# Designing a minibinder for CmtR

The target is the HTH-type transcriptional regulator CmtR.

Target sequence: MARLGKALADPTRCRILIALLEGPEYPARLAERLDLTRSNVSNHLACLRGCGLVVGVGEGRQTRYEIADRRLARAIDDLLGVVLAVDSGAPCLDDEPGGAC

Starting binder sequence: NHMTERIKRRLSRIYDNLSEFFEENGHGALSEEFKEALIEILYGLLEQVDEDEKEIKELIIEIIDLIESN

Here is the predicted structure of the unmutated complex.
Amino acid sequence: MARLGKALADPTRCRILIALLEGPEYPARLAERLDLTRSNVSNHLACLRGCGLVVGVGEGRQTRYEIADRRLARAIDDLLGVVLAVDSGAPCLDDEPGGAC
Amino acid sequence: NHMTERIKRRLSRIYDNLSEFFEENGHGALSEEFKEALIEILYGLLEQVDEDEKEIKELIIEIIDLIESN
């Protein structure tokens, strides 16, 4: 369970989600645009699909991925933005022993 | 406070987007596993947010309640 919560904070998975908010895309194209390996992208897409955030649409020999529901994807993107903002909030003097500011 | 206002805006949008998502798709639209993951993240935020940021904490709690009721 903790690993599922941490998975949503994955920076690479967030980048893939944000790219798909701009429009449907192919795994090879995502790998190229984000400077990631194809297998890395495929693993993240499988996770996003398993969570219900994306769907794959077959187009011949290729699979195009797209956001399953834009409101859900937008909410997740905003949530990740809050998590990042809280971790690096303006008062970096918080009592956080080894954590990020 | 620029950071505080940005956080409040994002939290409000989260609530609105999830509310509309559940309204259109109904109860059970999200798996229990996924809802638990979201709620775990939101509780983590409550622990990290300064105790005097009451508006932010209230918004987080409202989102948790929304997810739990759907």
């Amino acid at each position: 369970m903790a690993r599922l919560g941490k998975a949503l904070a994955d920076p690479t998975r967030c980048r893939i989600l944000i790219a798909l908010l701009e429009g449907p895309e192919y795994p090879a194209r995502l790998a190229e645009r984000l400077d990631l390996t194809r297998s890395n992208v495929s693993n993240h897409l499988a996770c996003l699909r398993g969570c219900g955030l994306v769907v794959g649409v077959g187009e011949g020999r290729q699979t195009r991925y797209e956001i399953a529901d834009r409101r859900l994807a937008r909410a997740i993107d905003d949530l990740l933005g809050v998590v990042l903002a809280v971790d690096s909030g303006a008062p970096c003097l918080d009592d956080e022993p080894g954590g990020a500011c | 406070n620029h950071m505080t206002e940005r956080i409040k805006r994002r939290l409000s949008r989260i609530y609105d987007n999830l509310s509309e998502f559940f309204e259109e798709n109904g109860h059970g639209a999200l798996s229990e596993e996924f809802k638990e993951a979201l709620i775990e993240i939101l509780y983590g935020l409550l622990e990290q947010v300064d105790e005097d940021e009451k508006e932010i904490k209230e918004l987080i709690i409202e989102i948790i309640d929304l997810i739990e009721s759907n």

All structures and changes in binding are computed predictions, unconfirmed by measurement.

## 1. R13K+E20N+E40I

Does R13K+E20N+E40I tend to improve or spoil predicted binding relative to the starting design, our first parent?

Prediction: It seems to do neither. In binder helix 1, Lys13 still rests against target Asp78 but loses the salt bridge that arginine makes, while Asn20 gains a backbone hydrogen bond to target Arg71. Binder position 40 gives up only faint contacts. The gains and losses may offset each other, and the parent stays.

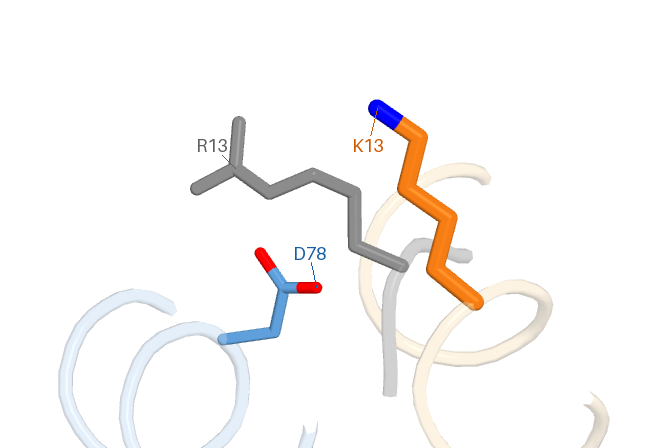
R13K beside target Asp78, with the old side chain gray, the new one orange and the target blue. Only one of the repeated predictions is pictured each time, with dashes for its possible hydrogen bonds; some don't hold up in repeat predictions, and the text doesn't count them.

## 2. F34N+E36S+E40N

Is F34N+E36S+E40N bad news for modelled binding?

Prediction: No, neither good nor bad. In binder helix 2, Phe34 lies against target Cys51, Leu53 and Ile76. Asn34 instead hydrogen-bonds to the backbone of Cys51, which may compensate for the missing ring. Binder Ser36 and Asn40 make no lasting contact. The parent is kept.

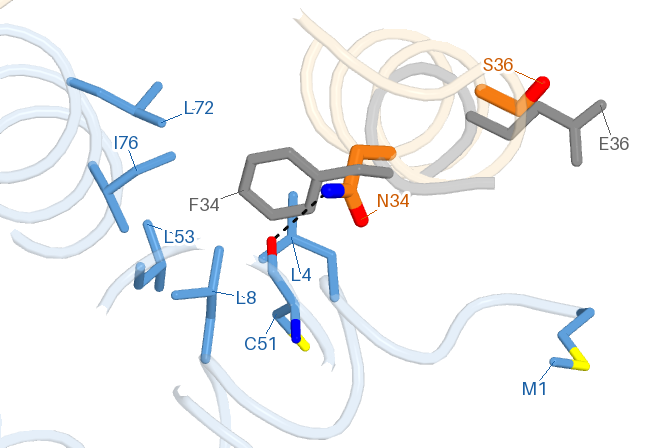
F34N+E36S with target residues including Cys51, Leu53 and Ile76.

## 3. F21P+L30V+L45S+D50M

Is the F21P+L30V+L45S+D50M mutant expected to bind more tightly than the parent?

Prediction: No; binding is far weaker, and no reliable complex emerges. In the parent, which stays, Phe21 and Leu30 cover target Leu72, and Leu45 meets target Val82, Val83 and Val86. Proline may disrupt helix 1, and serine is a poor match for valines, but neither substitution is tested alone.

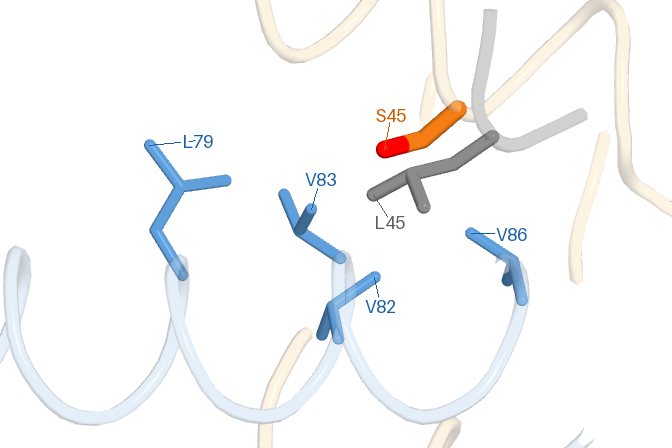
L45S near target Leu79, Val82, Val83 and Val86.

## 4. E40D+I41T

True or false: relative to the parent, E40D+I41T would favor predicted binding.

Prediction: False; binding would be about the same. Binder Ile41 touches target Gly5, Leu8 and Leu79, whereas the smaller Thr41 keeps only Leu79. Binder Asp40 has no stable partner, and binder Met3 picks up target Pro91. Isoleucine's extra contacts seem to add little here. The parent remains.

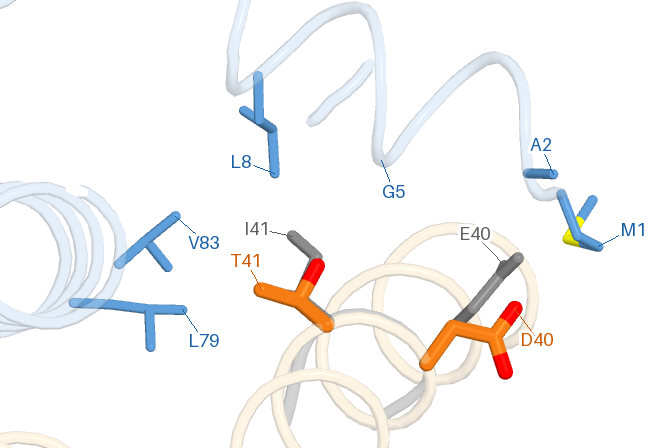
E40D+I41T with target residues including Gly5, Leu8 and Leu79.

## 5. F21Y+E33D+F34N

Would you expect F21Y+E33D+F34N to improve or spoil binding?

Prediction: It appears to do neither. Binder Tyr21 preserves the ring's contacts with target Asp69 and Leu72, suggesting room for a hydroxyl. Binder Asn34 again hydrogen-bonds to the backbone of target Cys51. Position 33 stays out of contact, while binder Glu40 gains a salt bridge to target Arg3. Nothing is carried forward.

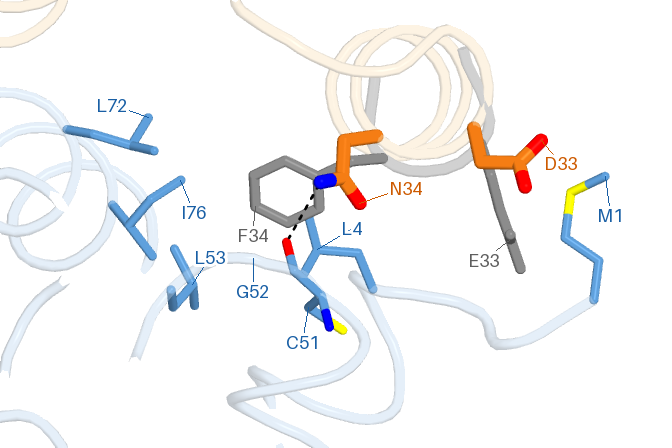
E33D+F34N with target residues including Cys51, Gly52 and Leu53.

## 6. R10K+I41F

May I ask whether R10K+I41F is bad news for computed binding?

Prediction: No, it's good news. Binder Lys10 keeps arginine's contacts, including the salt bridge to target Asp78. Binder Phe41 reaches target Arg3, Leu4, Leu79 and Val83, so its larger ring plausibly fills this largely hydrophobic patch better, although the two substitutions are not separated.

Elsewhere, binder Asn17 and Asn25 gain hydrogen bonds to target Arg74 and Asp69, respectively, while binder Leu45 leaves target Val82 and Val83. This mutant becomes the parent.

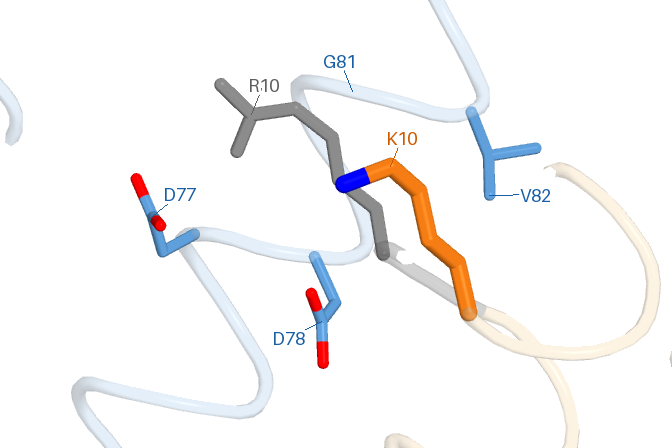
R10K beside target Asp77, Asp78, Gly81 and Val82.

## 7. K10R+F41T+D50P

Does the K10R+F41T+D50P mutant bind more tightly than the parent in the model?

Prediction: No; binding is weaker. Binder Thr41 retains only target Leu79, and the hydrogen bonds from binder Asn17 and Asn25 disappear. Since Arg10 matches lysine's contacts and Pro50 sits in a loop with no target partner, losing the ring is the likeliest cause. The parent stays.

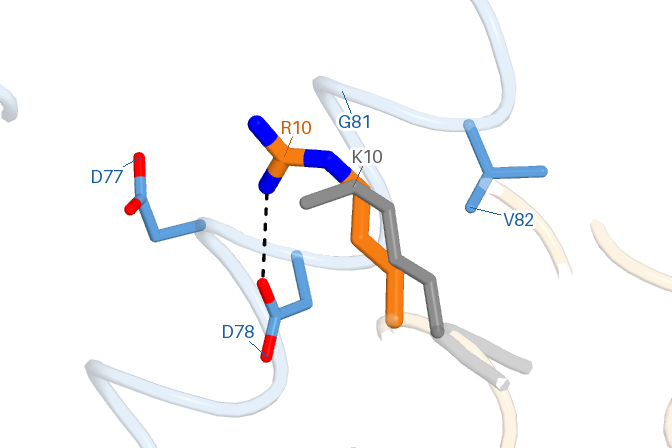
K10R beside target Asp77, Asp78, Gly81 and Val82.

## 8. L11Y+E24D+N25K+E33S

True or false: L11Y+E24D+N25K+E33S would favor modelled binding over the parent.

Prediction: True. Binder Asp24 adds a salt bridge to target Arg71, despite lying near the similarly charged target Asp69, and binder Glu20 gains a backbone hydrogen bond to the same arginine. Binder Tyr11 keeps target Val82, Lys25 loses asparagine's hydrogen bond, and Ser33 makes no lasting contact. Better pairing with Arg71 may outweigh the losses. All four substitutions enter the parent.

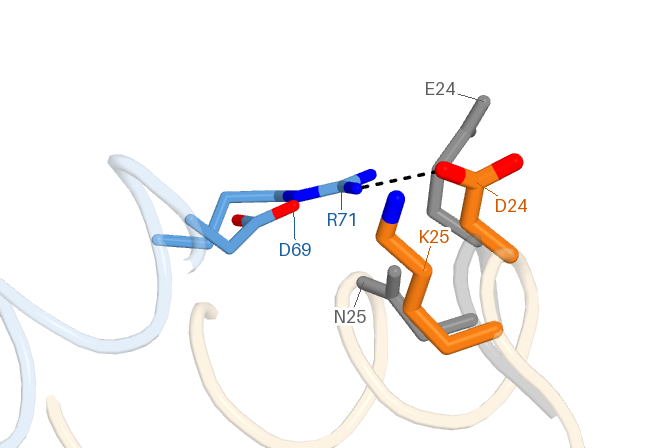
E24D+N25K beside target Asp69 and Arg71.

## 9. I14Q+A29V+F34Y+F41W

Does I14Q+A29V+F34Y+F41W tend to improve or spoil predicted binding?

Prediction: It spoils it badly, leaving no dependable binding position. The parent's Ile14 sits against target Ala75, Asp78 and Leu79, where a polar glutamine may be costly to bury. Larger side chains at binder positions 29, 34 and 41 could also crowd the interface. The parent is retained.

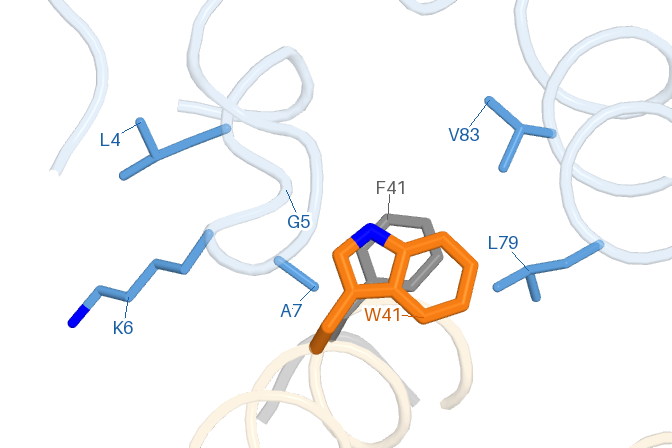
F41W laid onto the parent's pose, near target residues including Gly5, Leu79 and Val83.

## 10. R13M+I14M+F34N+Q48S

Is R13M+I14M+F34N+Q48S bad news for expected binding?

Prediction: Yes, very bad news, and the binder cannot be placed reliably. Binder Met13 cannot form arginine's salt bridge to target Asp78, and flexible Met14 may fit target Leu79 less well than isoleucine. F34N is tolerated in earlier mutants and binder Gln48 only grazes target Val86, so suspicion falls on the methionines, without proof. The parent stays.

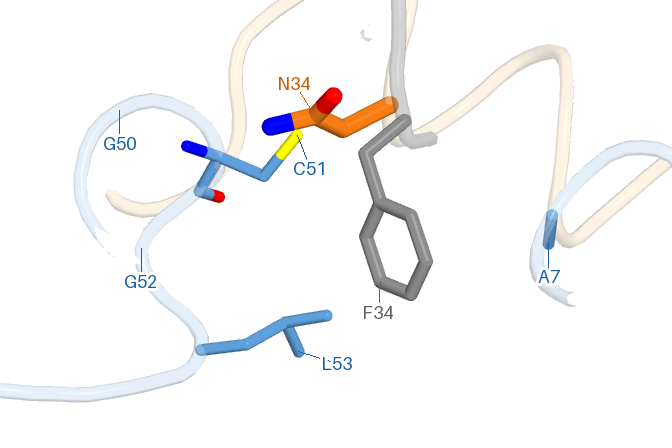
F34N laid onto the parent's pose, near target residues including Ala7, Cys51 and Leu53.

## 11. G28D+A37S+L45I

Is the G28D+A37S+L45I mutant predicted to bind more tightly than the parent?

Prediction: Yes, it binds more tightly. Binder Ser37 touches target Ala7 as alanine does, Asp28 in the binder's loop has no stable partner, and Ile45 only brushes target Ala2. Binder Leu30 regains target Leu72, but the contacts do not clearly explain the gain. This mutant becomes the parent.

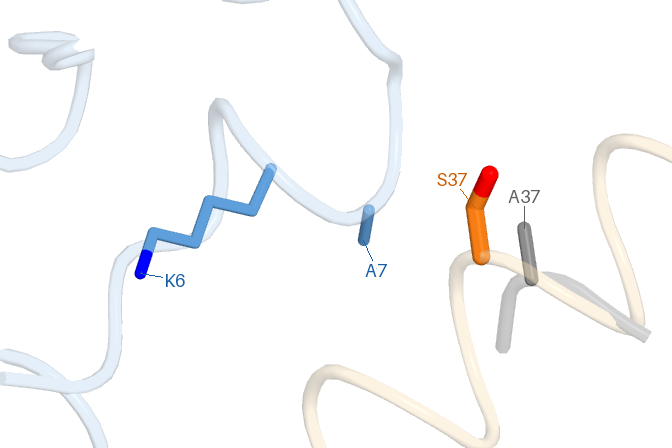
A37S beside target Lys6 and Ala7.

## 12. E20L+F21Y+L30F+F34M

True or false: relative to the parent, E20L+F21Y+L30F+F34M would favor computed binding.

Prediction: False; it would strongly disfavor binding, and no trustworthy complex results. The parent's Leu30 fits against target Gly52 and Leu72, and its Phe34 against target Ala7, Leu8, Cys51 and Leu53. Reshaping both may upset this packing. Tyr21 is tolerated in mutant 5, while the effect of Leu20 is unknown. The parent is kept.

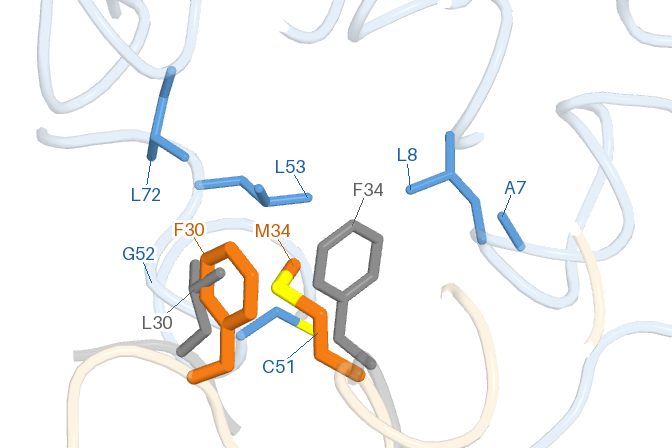
L30F+F34M laid onto the parent's pose, near target residues including Cys51, Leu53 and Leu72.

## 13. K10R+F21A

Would you expect K10R+F21A to improve or spoil binding?

Prediction: It spoils it greatly. Binder Arg10 keeps the salt bridge to target Asp78. Binder Ala21 touches target Arg71 and Leu72 but loses Asp69, and a methyl group covers much less surface than a ring. That probably explains the drop, which comes despite a new salt bridge from binder Lys25 to target Asp69. The parent remains.

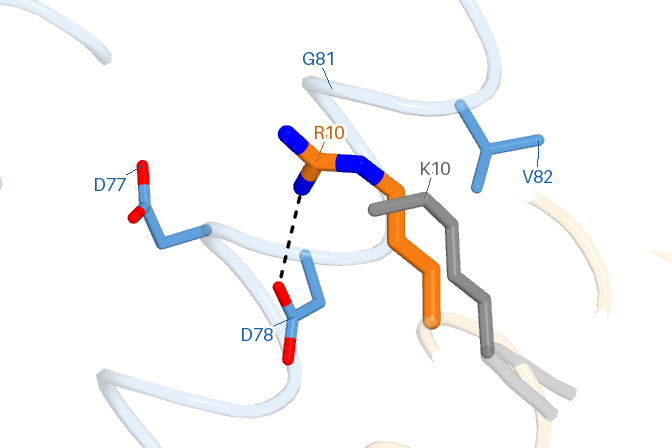
K10R near target Asp77, Asp78, Gly81 and Val82.

## 14. F34Y+S37L+L38M+F41Y

May I ask whether F34Y+S37L+L38M+F41Y is bad news for modelled binding?

Prediction: Yes, it's very bad news, with no convincing bound arrangement. In the parent, all four helix 2 positions lie near target Ala7. Adding hydroxyls to both rings and enlarging Ser37 may overfill this region or bury polar groups without partners. None of these substitutions is kept.

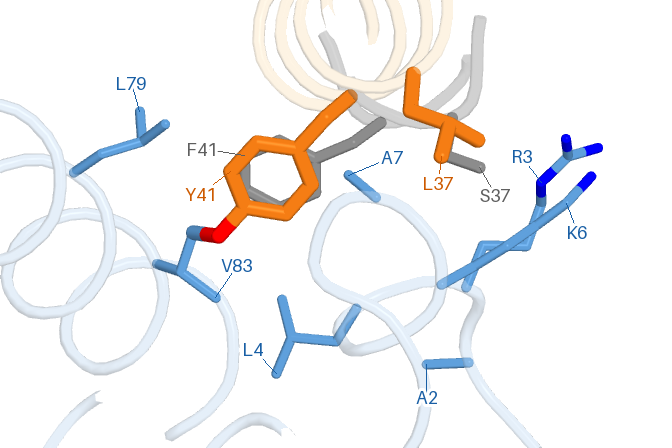
S37L+F41Y with target residues including Leu4, Ala7, Leu79 and Val83.

## 15. K10R+N17Q+F21Q

Is the K10R+N17Q+F21Q mutant expected to bind more tightly than the parent?

Prediction: No; binding is much weaker, and the binder's placement is uncertain. Binder Gln21 puts a polar amide in place of the ring that covers target Leu72. Lengthening binder Asn17 may also disturb its hydrogen bond to target Arg74. Either could contribute, and the parent stays.

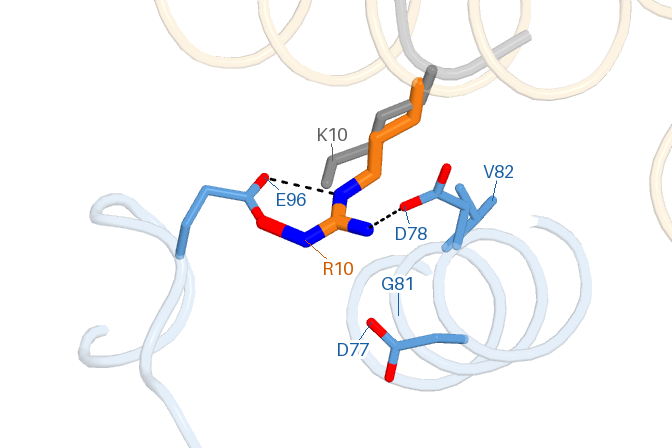
K10R with target residues including Asp78, Val82 and Glu96.

## 16. K25L+S37V

True or false: K25L+S37V would favor predicted binding over the parent.

Prediction: False; it would disfavor binding sharply. The binder sits differently, with Val37 against target Cys51 and Leu53 rather than Ala7, and Leu25 losing lysine's faint contacts with target Asp69 and Arg71. A branched valine may not fit where alanine and serine do, though K25L could share the blame. The parent is retained.

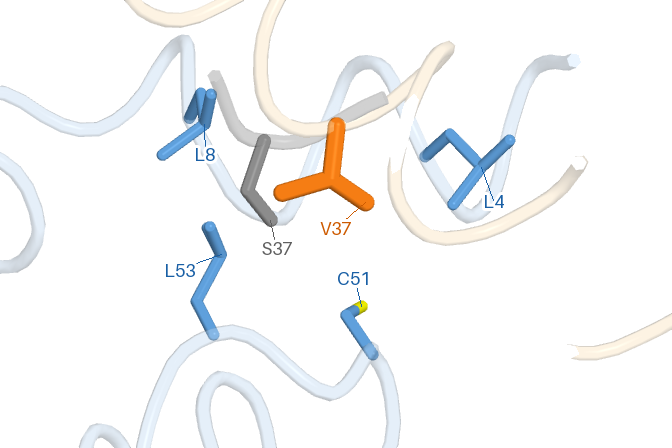
S37V with the parent laid onto the new pose, near target Leu4, Leu8, Cys51 and Leu53.

## 17. K10R+I14A+F21L

Does K10R+I14A+F21L tend to improve or spoil computed binding?

Prediction: It spoils it severely. Binder Ala14 and Leu21 still reach target Leu79 and Leu72, respectively, and Arg10 keeps its salt bridge. However, the binder shifts, and its Asn17 loses the hydrogen bond to target Arg74. The smaller side chains may no longer support helix 1 in its former position. The parent stays.

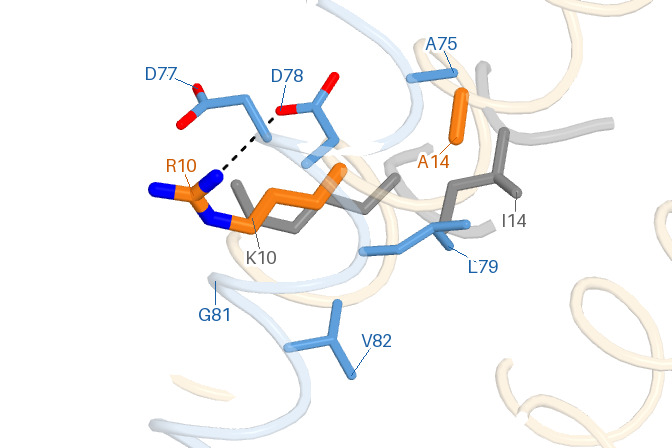
K10R+I14A with target residues including Ala75, Asp78, Leu79 and Val82.

## 18. F21I+S31F

Is F21I+S31F bad news for predicted binding?

Prediction: Yes, very bad news. The binder adopts a different pose, although its Ile21 still meets target Asp69 and Leu72. In the parent's loop, Ser31 forms a backbone-to-backbone hydrogen bond with target Cys51, whereas Phe31 holds no contact. Bulk at position 31, the lost ring at 21, or both may be responsible. The parent remains.

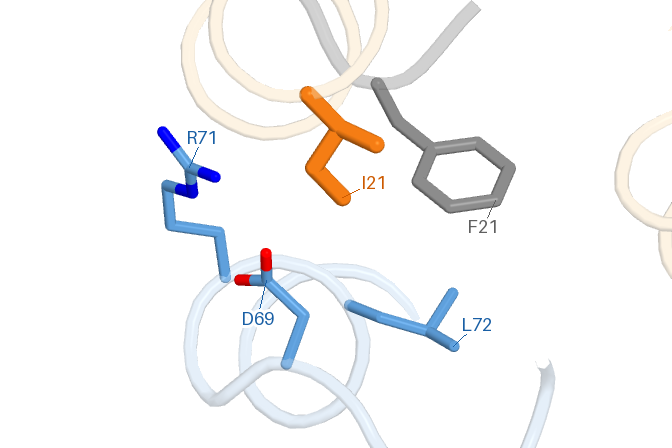
F21I beside target Asp69, Arg71 and Leu72.

## 19. T4S+D24E+S33E+F41T

Does the T4S+D24E+S33E+F41T mutant bind more tightly than the parent in the model?

Prediction: No; binding is weaker. Binder Thr41 exchanges broad packing against the target's N-terminal residues, Leu79 and Val83 for a hydrogen bond to the backbone of target Gly5. Binder Lys10 also loses its salt bridge to target Asp78. Binder Glu24 still pairs with target Arg71, and binder Ser4 and Glu33 lack partners, so the missing ring is again the main suspect. The parent is kept.

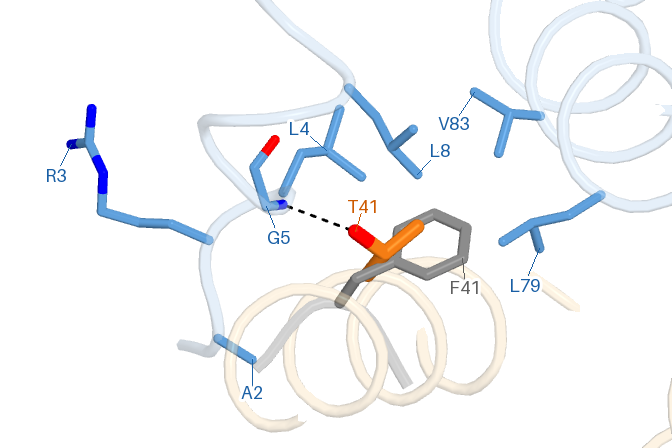
F41T with target residues including Leu4, Gly5, Leu79 and Val83.

## What CmtR wants from a binder

The best design is mutant 11, predicted to bind far better than the start. It carries R10K+L11Y+E24D+N25K+G28D+E33S+A37S+I41F+L45I.

Final binder sequence: NHMTERIKRKYSRIYDNLSEFFEDKGHDALSESFKESLIEFLYGILEQVDEDEKEIKELIIEIIDLIESN

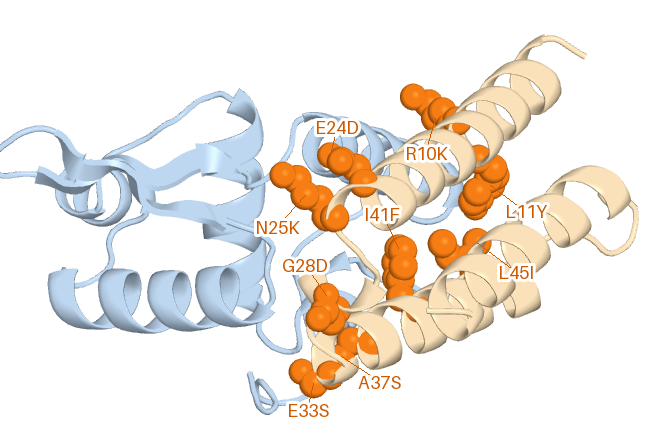
The final complex, with the target pale blue, the binder pale orange and side chains that differ from the start as orange spheres.

The predictions favor a hydrophobic center, though every mutant combines substitutions and individual roles remain inferences. Binder Phe41 spans the target's N-terminal residues, Leu79 and Val83. An aromatic ring at binder position 21 and leucine at 30 cover target Leu72, while binder Ile14 meets target Leu79. Binder Phe34 covers target Cys51 and Leu53, although asparagine is tolerated there in early mutants.

Around this center, the predictions favor complementary polar groups: positive side chains at binder positions 10 and 13 for target Asp78, an acidic one at 24 for target Arg71, and asparagine at 17 for target Arg74. Small residues suit binder positions 31 and 37, next to target Cys51 and Ala7.

The predictions disfavor combinations that remove the ring at binder position 21, replace Ile14, enlarge positions 30, 31 or 37, or exchange Phe41 for threonine, tyrosine or tryptophan.